The starting design was an antibody Fv directed against a bacterial MerR family transcriptional regulator.

Target sequence: MSKVITAKEIASRFNLSYQVINRYTNAGLLQVVSKKGNIRMYDQLITEKRLKQILELINEGYPFVLIRKKIIGI

Starting design: VH: QVQLVQSGGEVKKPGASVKVSCKASGYTLDSSAISWVRQAPGQGLEWMGWIIPFLDDTKYAQKVQGRVSMTIDTHTSTANMELRSLRSDDTAVYYCAKDRLTLSGGKLVGDIYVWGQGTTVTVSS VL: DVVMTQSPLSLPVTLGQPASISCRSSQSLLQSDGNNLLSWFQQRPGQSPRRLIYKASNRDSGVPDRFSGSGSGTDFTLKISRVEAEDVGVYYCMQNFQFPYTFGGGTKVEIK

Co-folded model of the target and the binder:
Amino acid sequence: MSKVITAKEIASRFNLSYQVINRYTNAGLLQVVSKKGNIRMYDQLITEKRLKQILELINEGYPFVLIRKKIIGI
Amino acid sequence: QVQLVQSGGEVKKPGASVKVSCKASGYTLDSSAISWVRQAPGQGLEWMGWIIPFLDDTKYAQKVQGRVSMTIDTHTSTANMELRSLRSDDTAVYYCAKDRLTLSGGKLVGDIYVWGQGTTVTVSS
Amino acid sequence: DVVMTQSPLSLPVTLGQPASISCRSSQSLLQSDGNNLLSWFQQRPGQSPRRLIYKASNRDSGVPDRFSGSGSGTDFTLKISRVEAEDVGVYYCMQNFQFPYTFGGGTKVEIK
């Protein structure tokens, strides 16, 4: 497991809104690996790999529903 | 094949607003990154901002911040750019362009690769 | 903002001869992953821009192999190995290292 970071650190690092990180977590696209109190913690490398997968599907023109289905299998 | 078709040219007076539309064919825009770039007569290119609705991410260049709004209508697959409080130095050809998104060094990067045909906006008194 | 400086502003070239266009940035465009975040665009007279090169040296699909990009950090070059009549137009570099993305002032290539 690489560096563990907060949702705000993900948002800052990847130039995404905090609300997007929360939405993706709630949708199962990003995985929380631990908590410190109420703060969700993420693995930086796992999250980066997942975001790369999402970006490739965006580049191919897939809508959100299909992106989620392809990544999670639901 | 992505093809971006823009709305027709417009003539406006100072203080007015303009809305330039950009529609994709053969491709949905609702997940896409769209940049807007303008080119004043005889001048170079100026990036105005981008919108990525899937990422809920909209960024504007500081020079137009506060006067510009970028939206995408997912049902019509149409991107819109509105520029308010027009000035004569807003006279330009306005391009919509599709970005390819990547992570480089863990940062989100857009790289413009498909351009619309341009929309001429003339601001004159 | 990252300032992008192109030279020359005008480049008259003889058909069949090489052309070289310089682009310099006010700061390094080299990302921690080794990529240089610099693209080259061609704008033929009366047309929209067309991407030629991305990440400093990668030729876009359908771009002739007479176009090549090189450089790293702050200094970048676009070369045309043998200029053809269809290569007339204005060439722009663009950095996508940080917002706002910025373009060079352009280099006009024309046949002399």

All structures and effects on binding described here were computed, and none was measured. Residues are numbered sequentially along each chain, not by an antibody scheme.

The Fv sat on the target through its heavy-chain loops. In CDR-H2, F54 and L55 covered a hydrophobic patch around target Y24 and I58. In CDR-H3, L101, L103 and L108 gathered around target L55, while R100 formed a salt bridge with target E56. CDR-H1 met the target loop at G61 and Y62.

## Candidate 1

The heavy-chain G106L variant was predicted to bind worse than the starting design. This CDR-H3 glycine had only grazed target R13, F14 and E48, whereas leucine packed against R13 and F14. The added contact did not explain the loss, and the starting sequence remained the working design.

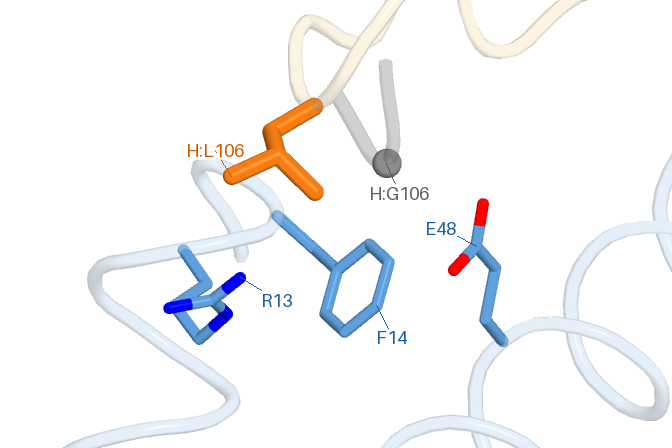
Heavy-chain G106L beside target R13, F14 and E48, with the old residue gray, the new one orange and target residues blue. Dashes in these pictures mark polar contacts in a single prediction; the discussion ignores those that don't recur across predictions.

## Candidate 2

In a word, the predicted effect of heavy-chain L55T was neutral. Leucine had rested against target L16, Y24 and I58, while the smaller, polar threonine merely brushed V20. The leucine's packing therefore appeared dispensable, but the mutation offered no gain and was not kept.

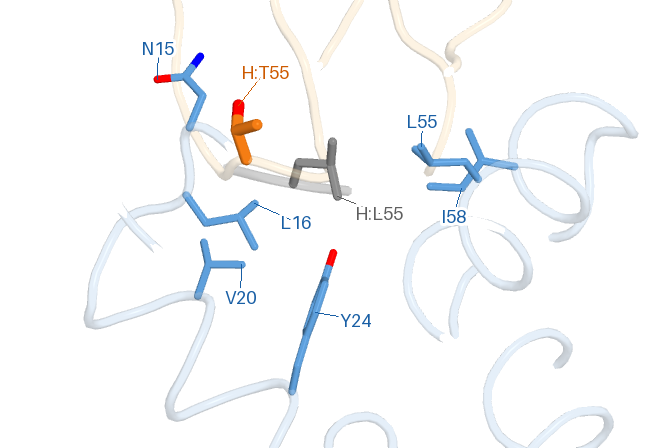
Heavy-chain L55T near target L16, V20, Y24 and I58.

## Candidate 3

Heavy-chain D56N, R100F and L103F gave a looser predicted binder than the working design. Position 56 stayed peripheral, and F103 added target L51 to its contacts. Heavy-chain F100 still met target N59 but could not form the salt bridge with E56. That loss may have contributed, although it was not tested separately. The set was dropped.

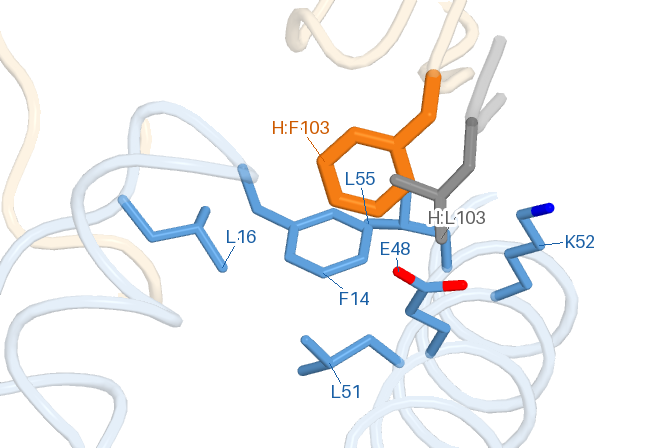
Heavy-chain L103F among target F14, L51, K52 and L55.

## Candidate 4

With heavy-chain D56G, D99K, R100D and G106V, modelled binding was far worse, and the working design stood. The Fv could not be placed reliably, leaving its contacts unknown. Replacing the arginine paired with target E56 by an acid could have introduced repulsion, but any of the mutations might have been responsible.

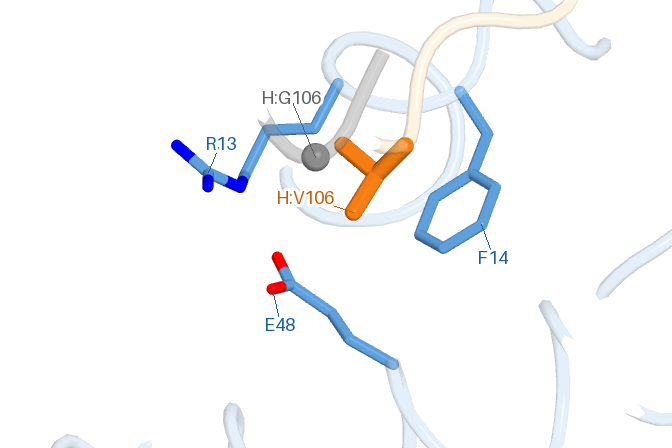
Heavy-chain G106V with target R13, F14 and E48.

## Candidate 5

The computed verdict on heavy-chain L103Y was unfavorable, so leucine stayed. It had fitted against target F14, K52 and L55, all helical residues, whereas the tyrosine variant had no dependable binding geometry. A rigid ring with a polar tip may have suited this largely nonpolar site poorly.

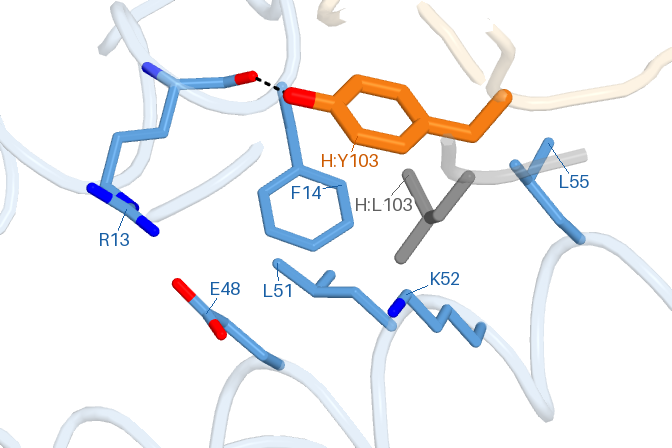
Heavy-chain L103Y with target F14, E48, K52 and L55.

## Candidate 6

Heavy-chain S31K and K98N yielded a much looser predicted binder and were discarded. In CDR-H1, S31 had hydrogen-bonded to the backbone of target Y62, while heavy-chain K98 had only skimmed target N59. A long lysine might not fit where serine did, but the variant's placement was too uncertain to tell.

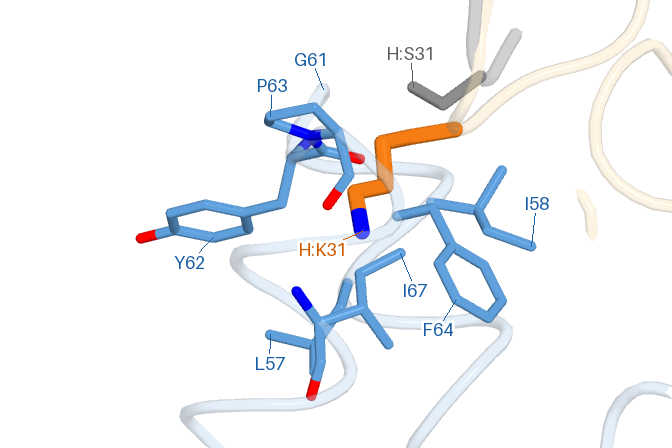
Heavy-chain S31K, laid onto the earlier design's pose, near target I58, G61, Y62 and P63.

## Candidate 7

For the heavy-chain L29F, D57S and Y113D variant, predicted binding was far worse, and nothing was retained. Of the original residues, only D57 reached the target, lightly at N15, and no reliable complex emerged afterward. The contacts offered no explanation, though the mutations may have disturbed the support for the binding loops.

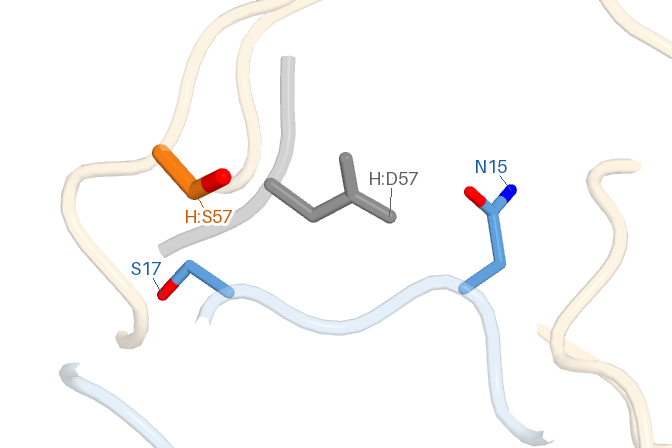
Heavy-chain D57S near target N15 and S17.

## Candidate 8

Heavy-chain L55F was, in short, a predicted improvement, and it entered the working design. Phenylalanine kept the leucine's contacts with target L16, Y24 and I58 and also reached target L55, suggesting that the ring filled the hydrophobic patch more completely. Elsewhere, heavy-chain D30 gained a hydrogen bond to the backbone of target F64.

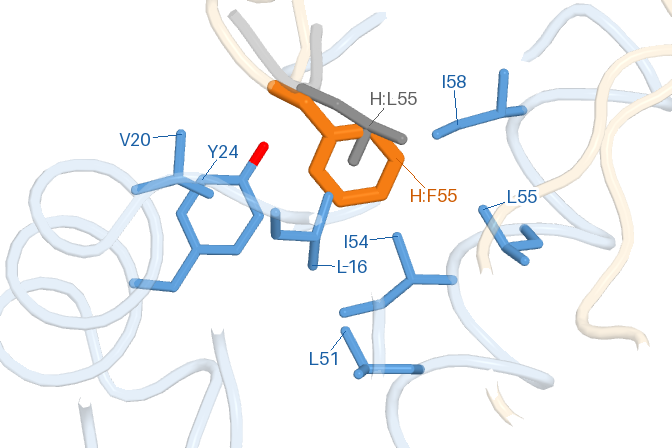
Heavy-chain L55F among target L16, Y24, L55 and I58.

## Candidate 9

Combining heavy-chain F55V and L108P produced a far looser predicted binder than the working design. Both original residues had packed against target L55, and the variant had no trustworthy pose. Valine has less reach than phenylalanine, and proline could have distorted CDR-H3, but their effects were not separated. Neither was kept.

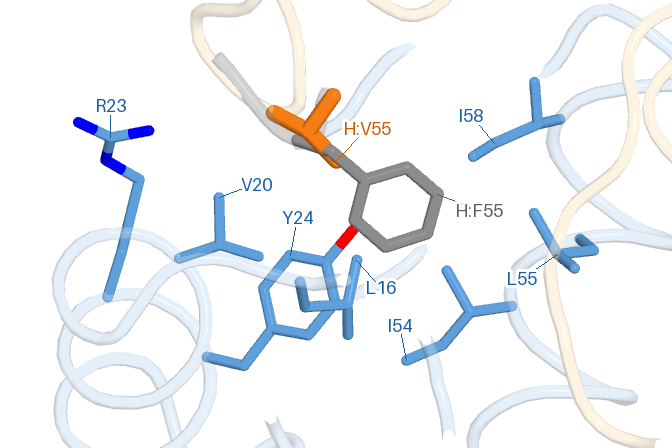
Heavy-chain F55V with target L16, Y24, L55 and I58.

## Candidate 10

With heavy-chain D99L, G106L and D111E plus light-chain Q98E, the Fv was predicted to bind better, and all four were carried forward. Heavy-chain L106 packed against target R13 and E48 and formed a backbone-to-backbone hydrogen bond with F14. The other mutated positions had little or no target contact before or after. Heavy-chain F55 and L108 also gained packing with target F14, as did heavy-chain D57 with target L16. Because G106L alone had scored worse, any benefit from it apparently depended on the surrounding sequence.

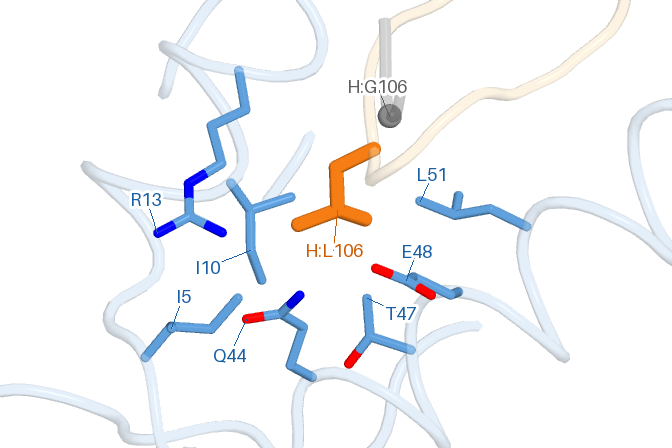
Heavy-chain G106L near target R13, Q44, T47 and E48.

## Candidate 11

Put briefly, the prediction for heavy-chain L103V was far worse. Leucine by now contacted target F14, E48, L51, K52 and L55, of which the shorter, β-branched valine retained only F14 and K52. Heavy-chain F55 also lost target F14, and heavy-chain L101 lost target I58. Leucine was kept, its reach apparently mattering beyond its own site.

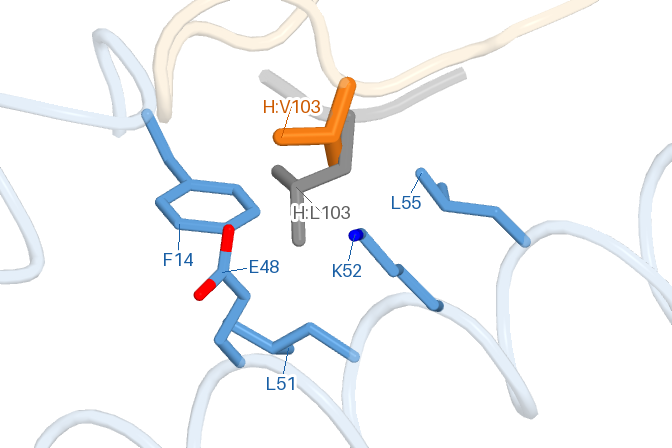
Heavy-chain L103V among target F14, E48, L51, K52 and L55.

## Candidate 12

Heavy-chain D30S and A33G made a tighter predicted binder, which became the working design. Neither new CDR-H1 residue steadily touched the target, although D30 had lain against target P63. Heavy-chain S31 gained packing with target I58, while heavy-chain L101 lost it and heavy-chain D56 lost a salt bridge with target R23. These exchanges did not readily explain the gain, which might have reflected a shift in loop shape.

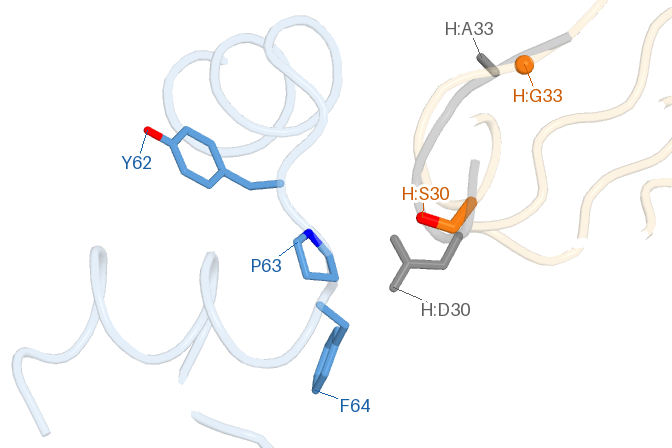
Heavy-chain D30S and A33G near target Y62, P63 and F64.

## Candidate 13

The variant carrying heavy-chain F54R, F55Y and G105R was computed to bind far worse and was set aside. Both phenylalanines had been embedded in hydrophobic target surface, while G105 had grazed target E48. No credible pose was obtained. Introducing a charge near target I58, F64 and I67 was a plausible but unisolated cause.

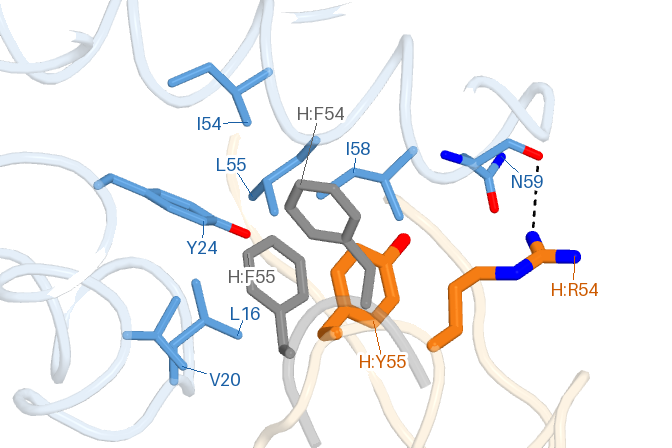
Heavy-chain F55Y and F54R with target L16, Y24, I54 and I58.

## Candidate 14

The modelled outcome of heavy-chain L103R was, simply put, much worse, and leucine again stayed. Arginine held on to target F14 and L55 but lost E48, L51 and K52. New contacts arose in CDR-H1 and CDR-H3, while CDR-H2 lost contacts with target F14, N15 and L16. Despite the nearby target E48, the site seemed to prefer a nonpolar side chain.

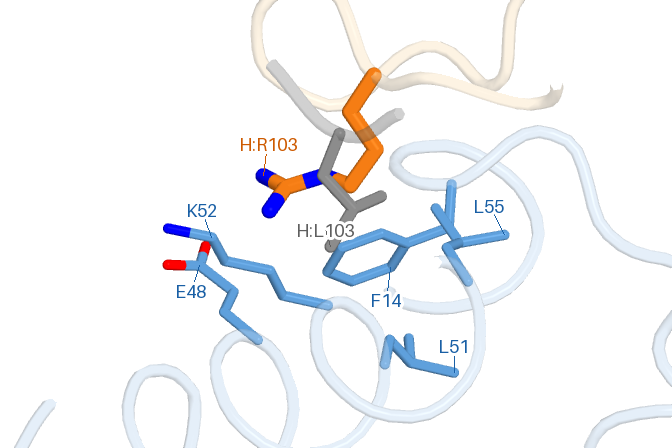
Heavy-chain L103R among target F14, E48, L51 and L55.

## Candidate 15

Heavy-chain Y27N, F54H and G105T resulted in a tighter predicted binder and were all adopted. N27 gave up the tyrosine's faint contacts. H54 hydrogen-bonded to target Y24 and still packed against I58 and F64, though no longer against I54 or I67. Heavy-chain T105 made backbone hydrogen bonds to target R13 and E48, possibly anchoring CDR-H3. Heavy-chain F55 and L106 reached target V20 and Q44, respectively, while light-chain D33 came close to the like-charged target E48. No single mutation could be credited.

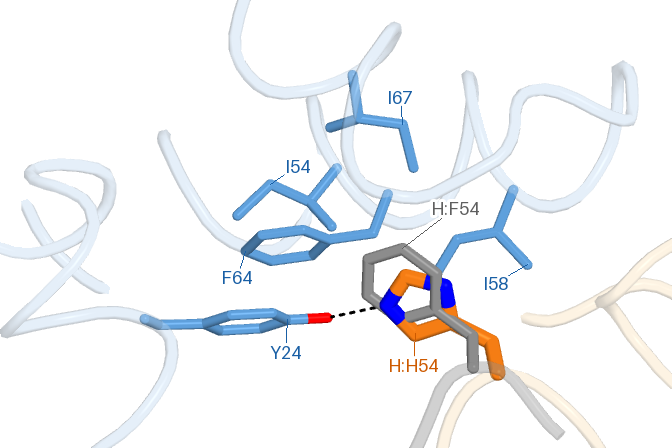
Heavy-chain F54H among target Y24, I54, I58, F64 and I67.

## Candidate 16

With heavy-chain H54F, R100F, L103F and L106G, expected binding was far worse, and the working design was unchanged. F54 recovered its broad hydrophobic contacts, and F100 still met target N59. However, heavy-chain F103 lost target E48 and K52, and heavy-chain G106 gave up the leucine's packing and its hydrogen bond with target F14. Heavy-chain F55 and D57 also lost packing. These losses may have outweighed anything regained at position 54.

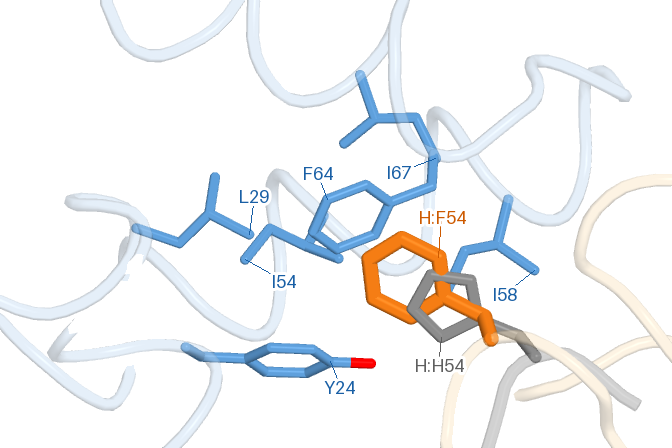
Heavy-chain H54F among target Y24, I54, I58, F64 and I67.

## The final design and the target's preferences

Candidate 15 was the best overall, with a confidently modelled interface and far better predicted binding than the starting design. It carried heavy-chain Y27N, D30S, A33G, F54H, L55F, D99L, G105T, G106L and D111E, together with light-chain Q98E.

Final design: VH: QVQLVQSGGEVKKPGASVKVSCKASGNTLSSSGISWVRQAPGQGLEWMGWIIPHFDDTKYAQKVQGRVSMTIDTHTSTANMELRSLRSDDTAVYYCAKLRLTLSTLKLVGEIYVWGQGTTVTVSS VL: DVVMTQSPLSLPVTLGQPASISCRSSQSLLQSDGNNLLSWFQQRPGQSPRRLIYKASNRDSGVPDRFSGSGSGTDFTLKISRVEAEDVGVYYCMQNFEFPYTFGGGTKVEIK

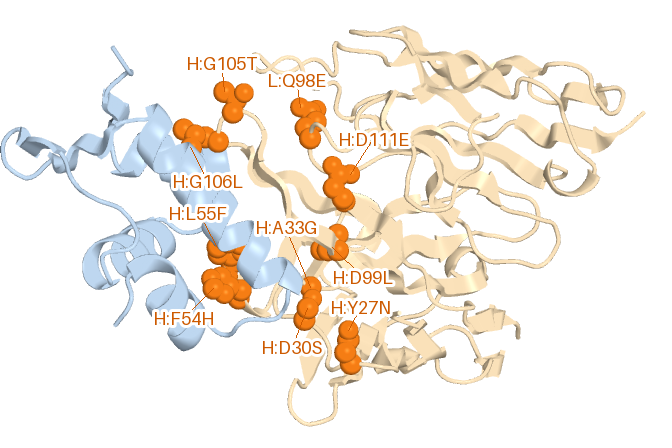
The final complex, with the target pale blue, the binder pale orange and side chains that differ from the start as orange spheres.

The predictions favored a binder that covered the target's hydrophobic helical surface with heavy-chain CDR-H2 and CDR-H3. The clearest preferences were phenylalanine at heavy-chain position 55 and leucine at 103, accompanied by heavy-chain L101 and L108 against target L55. Heavy-chain position 54 accommodated phenylalanine or histidine beside target Y24, I58 and F64. Heavy-chain T105 and L106 added backbone hydrogen bonds and packing around target R13, F14 and E48, although both were favored only in combination with other mutations.

The predictions argued against shorter, aromatic or charged replacements at heavy-chain position 103. Less certainly, since the evidence came from combined mutations, they also disfavored heavy-chain arginine at 54, lysine at 31, proline at 108 and the removal of R100.